# Interface chemistry of a minibinder for a DUF4313 domain-containing protein

Target, a DUF4313 domain-containing protein from the Terrabacteria group: MKESIGNFKGDNLYLTVASYQNNKRIYVGVDTEEESYADLTINLTDLMIPDEDYIFVNGDMTRDLRNFLEEKGIISESIETYQYNMGKYDMVQVDFDLLKQYDPDGFKDFKETKSKDMEI

Starting minibinder, 77 residues: MSNIEEVKLDDGRESPMEFLVQKFSDIYIKIENGESSLEELGVTEEEFRLLKKMYRLYNNGVIMKSILRELARRFMQ

Folding the sequences together gives this model.
Amino acid sequence: MKESIGNFKGDNLYLTVASYQNNKRIYVGVDTEEESYADLTINLTDLMIPDEDYIFVNGDMTRDLRNFLEEKGIISESIETYQYNMGKYDMVQVDFDLLKQYDPDGFKDFKETKSKDMEI
Amino acid sequence: MSNIEEVKLDDGRESPMEFLVQKFSDIYIKIENGESSLEELGVTEEEFRLLKKMYRLYNNGVIMKSILRELARRFMQ
């Protein structure tokens, strides 16, 4: 059973950590006990990231939820904003130690997926 | 010369992901139409929640190996 990141507007929230299939970038989702609540990440494959712990914030993220995640330390404040297609997307850094804490199995799967992309 | 380890397994059989996506869709339609309950379909609330999560990740182009393995064990006898 995963540890909750806290209560947000009456719902206990949980993180889901996984990998995008096409480029193995990290996926982070926010869930309640019953269903998916929001996707934190969005996979803007044409835009580069400095390192594996940088993500683009999904446009569906509300300001309140984003503030909540920042207060918990799960994401940083915006590092840079990119214009892409018809939208603007902030790049932030996620805290891998907290991702491992809140979804240890998902984070392990992400790291294993990344390791398979590296050859000796 | 070619990387055989990266050969896609497309021998005409559904992948575990494709099978589970179809399984979820069939269950969801019956529930949504009021034709069945989860109990009548032999699906626990936890199993249905995992199927929904798998389906959402699939639609986002996301893989989560542990959840897929668990679902395959439960539904792909």

The target site comprises a strand surface including Thr16 to Tyr20 and Tyr27, an acidic stretch from Asp31 to Asp39, and a helix bearing Asp105, Asp109 and Thr113. From helix 2 of the starting binder, Lys53 and Arg56 form salt bridges with target Asp31 and Asp39, respectively. The following binder loop, Gly61 to Met64, lies along the strand surface, and Arg69 in helix 3 pairs with target Asp109.

All structures and changes in binding described here are computed, not measured. Each trial mutates the best design so far, termed the incumbent, and is compared with it.

## 1. Glu46Lys + Ala72Leu

The calculation strongly favors Glu46Lys + Ala72Leu, and both mutations are carried forward. Neither position 46 in helix 2 nor position 72 in helix 3 contacts the target consistently, before or after. Lysine may better complement the acidic site, and leucine may improve the binder's internal packing, but their contributions cannot be separated.

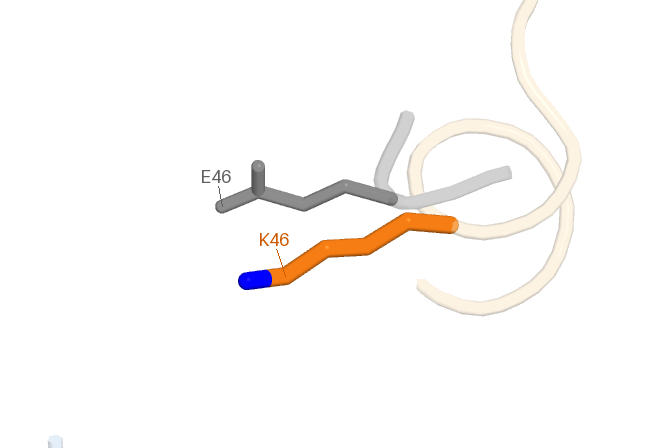
Glu46Lys, with the old side chain in gray and the new in orange; target residues, blue in other close-ups, are too distant to appear. Each close-up shows one of several predicted models, with close polar atoms joined by dashes; the text goes by what most predictions agree on, which may be fewer bonds.

## 2. Lys53Asp + Leu57Tyr

Lys53Asp + Leu57Tyr is strongly disfavored. In the incumbent's helix 2, Lys53 hydrogen-bonds to target Thr16 and pairs with Asp31, while binder Leu57 rests against target Tyr27. The mutant cannot be placed reliably on the target. Aspartate would plausibly repel Asp31, and tyrosine may fit poorly beside Tyr27.

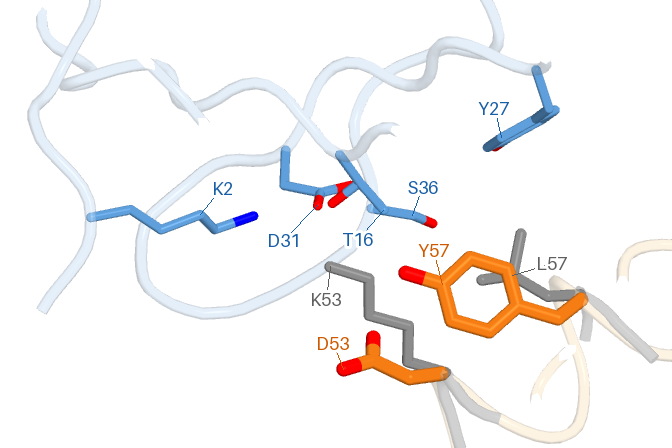
Lys53Asp + Leu57Tyr, with target Lys2, Thr16, Tyr27, Asp31 and Ser36.

## 3. Glu18Ala + Leu57Ala + Val62Gly + Met64Phe

Glu18Ala + Leu57Ala + Val62Gly + Met64Phe is also heavily disfavored, leaving the binding geometry uncertain. Glu18 in helix 1 only grazes target Gln21, but binder Leu57 and Val62 together cover target Tyr27 and Tyr20, and binder Met64 lies against target Thr16 and Ala18. Truncating Leu57 and Val62 probably removes useful hydrophobic surface, although no mutation is isolated.

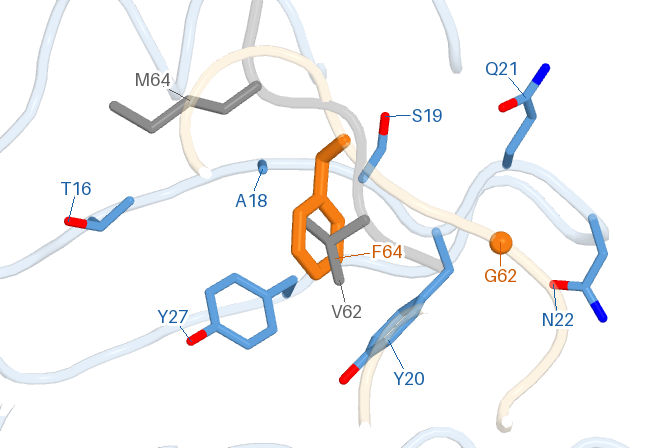
Val62Gly + Met64Phe, with target residues including Thr16, Ala18, Tyr20 and Tyr27.

## 4. Arg49Phe

On its own, Arg49Phe is disfavored. In helix 2, arginine lies against target Glu34, whereas phenylalanine spreads across Asp31, Glu34 and Glu35. Elsewhere, binder Ile63 gains packing against target Ser19, and binder Met64 leaves target Ala18. In this background, broader contact may not repay the loss of a positive charge beside an acidic loop.

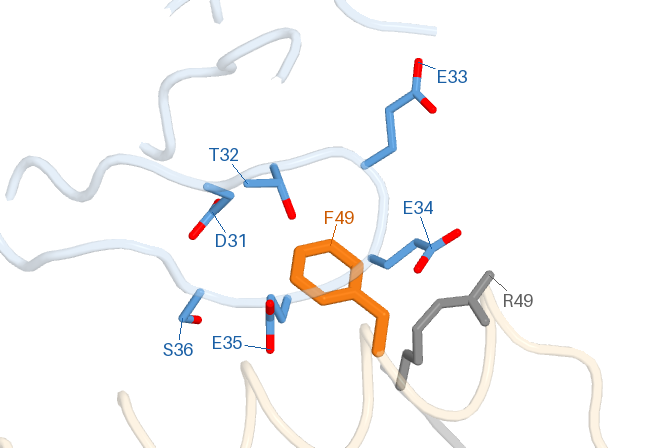
Arg49Phe beside target Asp31 to Ser36.

## 5. Glu47Asp

The calculation is essentially indifferent to Glu47Asp, so the incumbent stands. The mutation shortens a helix 2 side chain while preserving its charge, and neither form holds a contact with the target.

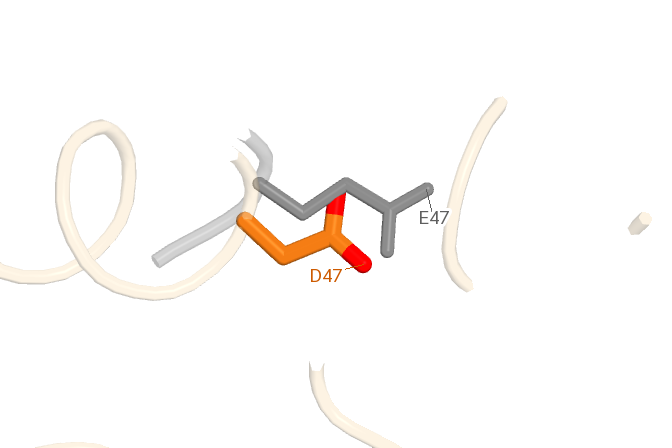
Glu47Asp, with no target residue near enough to draw.

## 6. Arg13Ser + Arg49Phe

The pair Arg13Ser + Arg49Phe is disfavored. Position 13, in binder strand 2, has no lasting target contact with either residue. Phenylalanine again widens the contact at position 49, from target Glu34 to Glu34 and Glu35. The outcome resembles trial 4, so Arg49Phe could account for it.

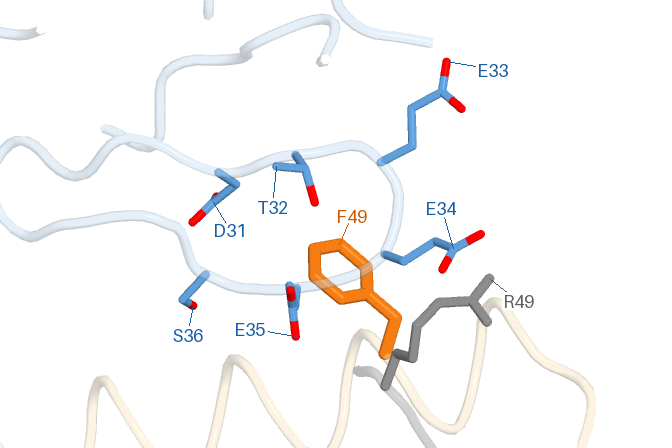
Arg49Phe as modelled in this trial, with target Asp31 to Ser36.

## 7. Phe75Leu

Phe75Leu is favored by the calculation and joins the incumbent. Neither side chain, near the end of helix 3, engages the target consistently. Leucine may suit the helix or its packing better, but the interface offers no explanation.

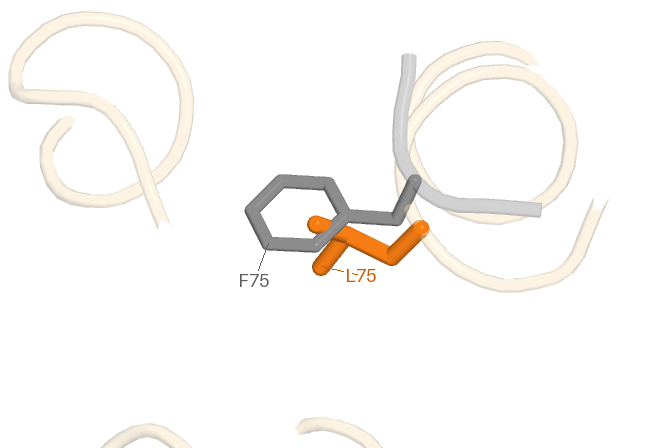
Phe75Leu, with no target residue in drawing range.

## 8. Phe48Tyr + Ile63Pro + Met64Pro + Leu68Phe

Phe48Tyr + Ile63Pro + Met64Pro + Leu68Phe is disfavored by a wide margin and yields no dependable model of the complex. Binder Phe48 and Leu68 lack persistent target contacts, but Ile63 hydrogen-bonds backbone to backbone with target Ser19, and adjacent Met64 covers target Thr16 and Ala18. Proline lacks an amide hydrogen and restricts the backbone, so consecutive prolines could well disrupt this pairing.

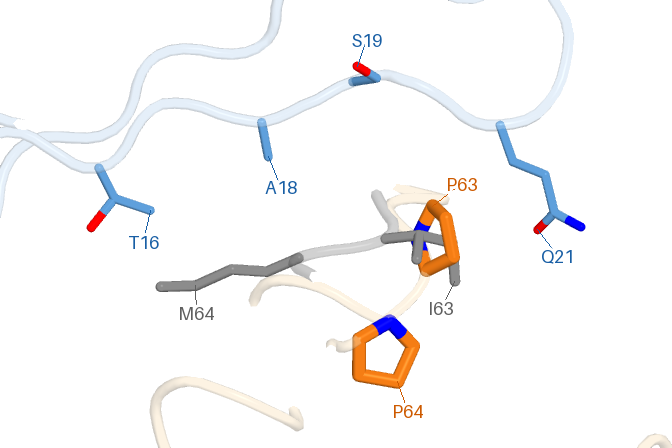
Ile63Pro + Met64Pro, with target Thr16, Ala18, Ser19 and Gln21.

## 9. Glu47Asp + Arg49Phe + Ile63Leu + Leu72Val

The combination Glu47Asp + Arg49Phe + Ile63Leu + Leu72Val is favored and becomes the incumbent. Where Arg49 met only target Glu34, Phe49 spans Asp31, Glu33, Glu34 and Glu35. Leu63 preserves the backbone bond to target Ser19 and the packing against Gln21, while binder positions 47 and 72 still lack stable contacts.

The binder also shifts. Its Lys46 now hydrogen-bonds to the backbone of target Glu33, its Lys53 settles against Asp31, and its Ser66 meets Asp105. In exchange, its Met64 leaves Thr16 and Ala18, and its Lys65 loses a hydrogen bond to Thr113. Since Arg49Phe alone is disfavored in trial 4, either its effect depends on context or the other mutations outweigh it.

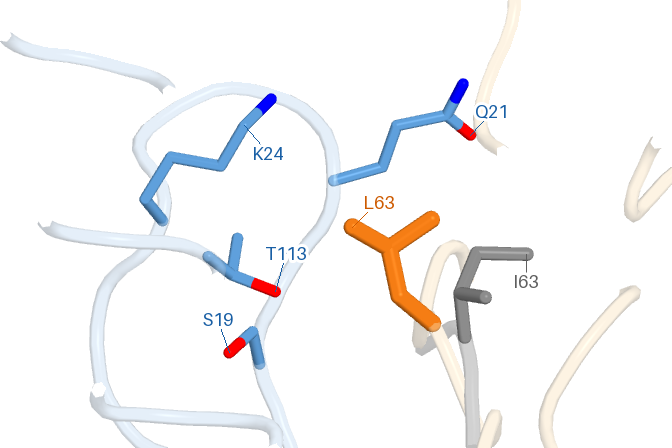
Ile63Leu, with target Ser19, Gln21, Lys24 and Thr113.

## 10. Val7Leu + Arg13Ser + Phe49Arg + Lys65Asn

Val7Leu + Arg13Ser + Phe49Arg + Lys65Asn is sharply disfavored. The restored Arg49 hydrogen-bonds to the backbone of target Glu34 but covers less of the loop. Binder position 65 only brushes the target helix in either form, and strand positions 7 and 13 remain unengaged. The binder also loses its Lys46 bond to Glu33, its Lys53 packing against Asp31 and a salt bridge from its Arg69 to Asp105. These scattered losses may explain the outcome but implicate no single mutation.

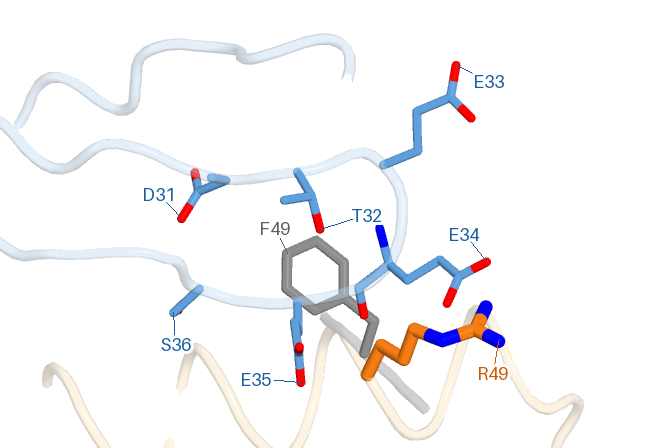
Phe49Arg beside target Asp31 to Ser36.

## 11. Met17Gln + Glu45Lys

With Met17Gln + Glu45Lys, the design is strongly disfavored. Neither position holds a target contact before or after, yet binder Lys46 loses its bond to target Glu33, and binder Lys53 and Ser66 lose packing against Asp31 and Asp105. A polar residue in helix 1 may disturb the fold; added positive charge evidently guarantees no benefit.

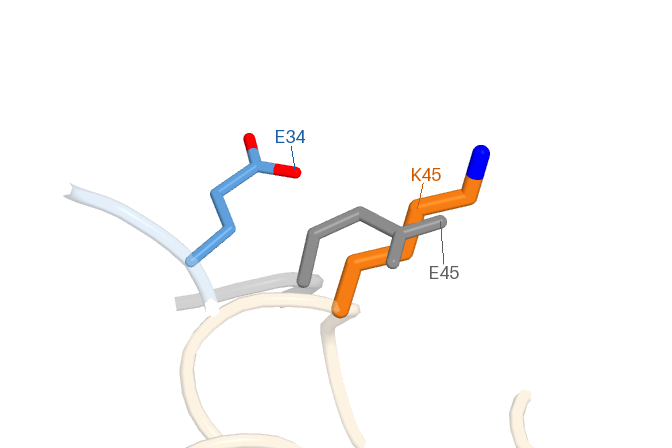
Glu45Lys, with target Glu34.

## 12. Arg13Ser + Phe48Tyr

Arg13Ser + Phe48Tyr leaves predicted binding about level and is not retained. Old and new side chains alike lack regular target contacts. Binder Met64 regains target Thr16 and Ala18 while binder Phe49 and Lys53 lose packing against Asp31, possibly an even exchange. This tolerance makes these mutations less likely causes of the outcomes in trials 8 and 10.

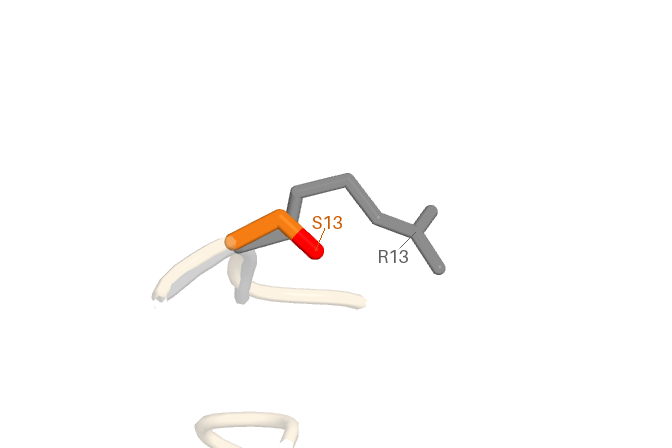
Arg13Ser, with no target residue close enough to show.

## 13. Arg56Asn + Arg69Leu

Arg56Asn + Arg69Leu is heavily disfavored by the calculation. Binder Arg56 hydrogen-bonds to target Ser36 and pairs with Asp39, while binder Arg69 bridges target Asp105 and Asp109. Neither shorter, neutral replacement sustains any contact, suggesting that charge pairing matters at one or both positions.

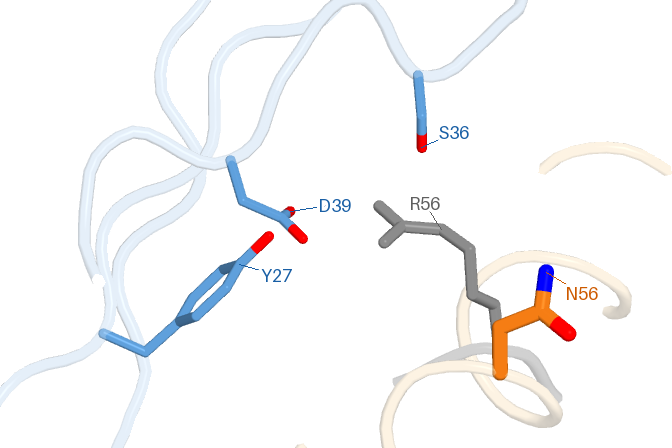
Arg56Asn, with target Tyr27, Ser36 and Asp39.

## 14. Ser15Glu

Ser15Glu is neither favored nor disfavored, and the incumbent is kept. This strand 2 position has no stable target partner in either form. As in trial 12, binder Met64 recovers its contacts while packing against target Asp31 recedes.

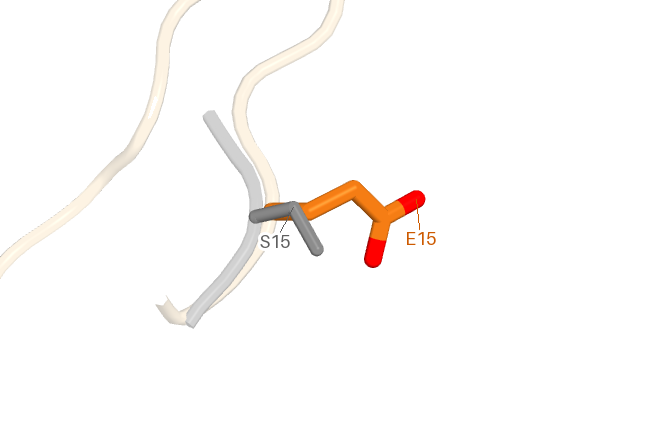
Ser15Glu, with the target too distant to draw.

## 15. Thr44Ser

Thr44Ser proves strongly disfavored. Neither residue, in the loop before helix 2, contacts the target consistently, but binder Lys46 loses its bond to target Glu33 and binder Arg69 its salt bridge with Asp105. Threonine's methyl group may help position the helix, an indirect effect that the contacts cannot establish.

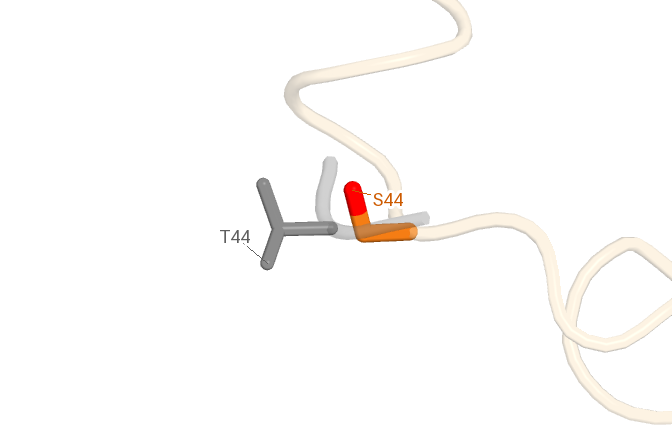
Thr44Ser, with no target residue within drawing distance.

## 16. Val7Glu

Val7Glu is disfavored, although this strand 1 position maintains no target contact in either form. Binder Tyr58 gains target Gln21 and binder Met64 regains Thr16 and Ala18, while packing against target Asp31 and Asp105 is lost. Glutamate may support the binder's strand less well than β-branched valine.

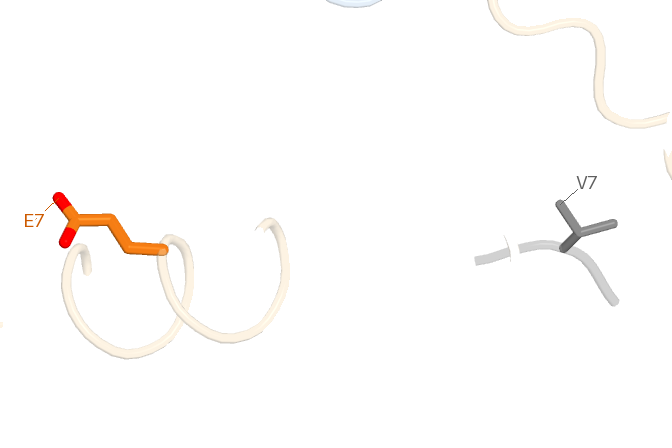
Val7Glu, with the old binder superposed on the new pose and no target residue near enough to draw.

## The final design and what the target wants

The best design overall comes from trial 9 and is strongly favored over the start. It carries Glu46Lys + Glu47Asp + Arg49Phe + Ile63Leu + Ala72Val + Phe75Leu.

Final sequence: MSNIEEVKLDDGRESPMEFLVQKFSDIYIKIENGESSLEELGVTEKDFFLLKKMYRLYNNGVLMKSILRELVRRLMQ

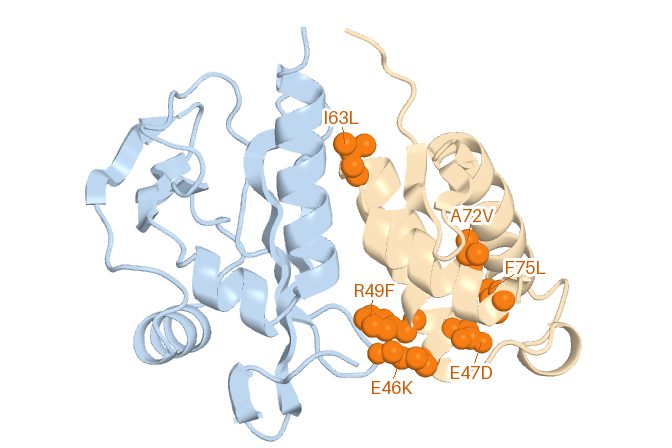
The final complex, with the target in pale blue, the binder in pale orange and side chains that differ from the start as orange spheres.

The predictions favor long, basic binder side chains opposite the target's carboxylates: Lys53 at Asp31, Arg56 at Asp39, and Arg69 at Asp105 and Asp109. They also favor keeping aliphatic Leu57 and Val62 against the target's tyrosines, and a loop in which Gly61 and Leu63 (or Ile63) bond with the backbone of target Gln21 and Ser19. Binder Lys46 and Phe49 engage the acidic loop, although phenylalanine is favored only as part of a combination.

The predictions argue against designs that remove the basic residues at 53, 56 and 69, truncate the hydrophobic patch or put prolines in the pairing loop, though each was tested only among other mutations. Away from the interface, single mutations support leucine over phenylalanine at binder position 75, threonine over serine at 44, and valine over glutamate at 7.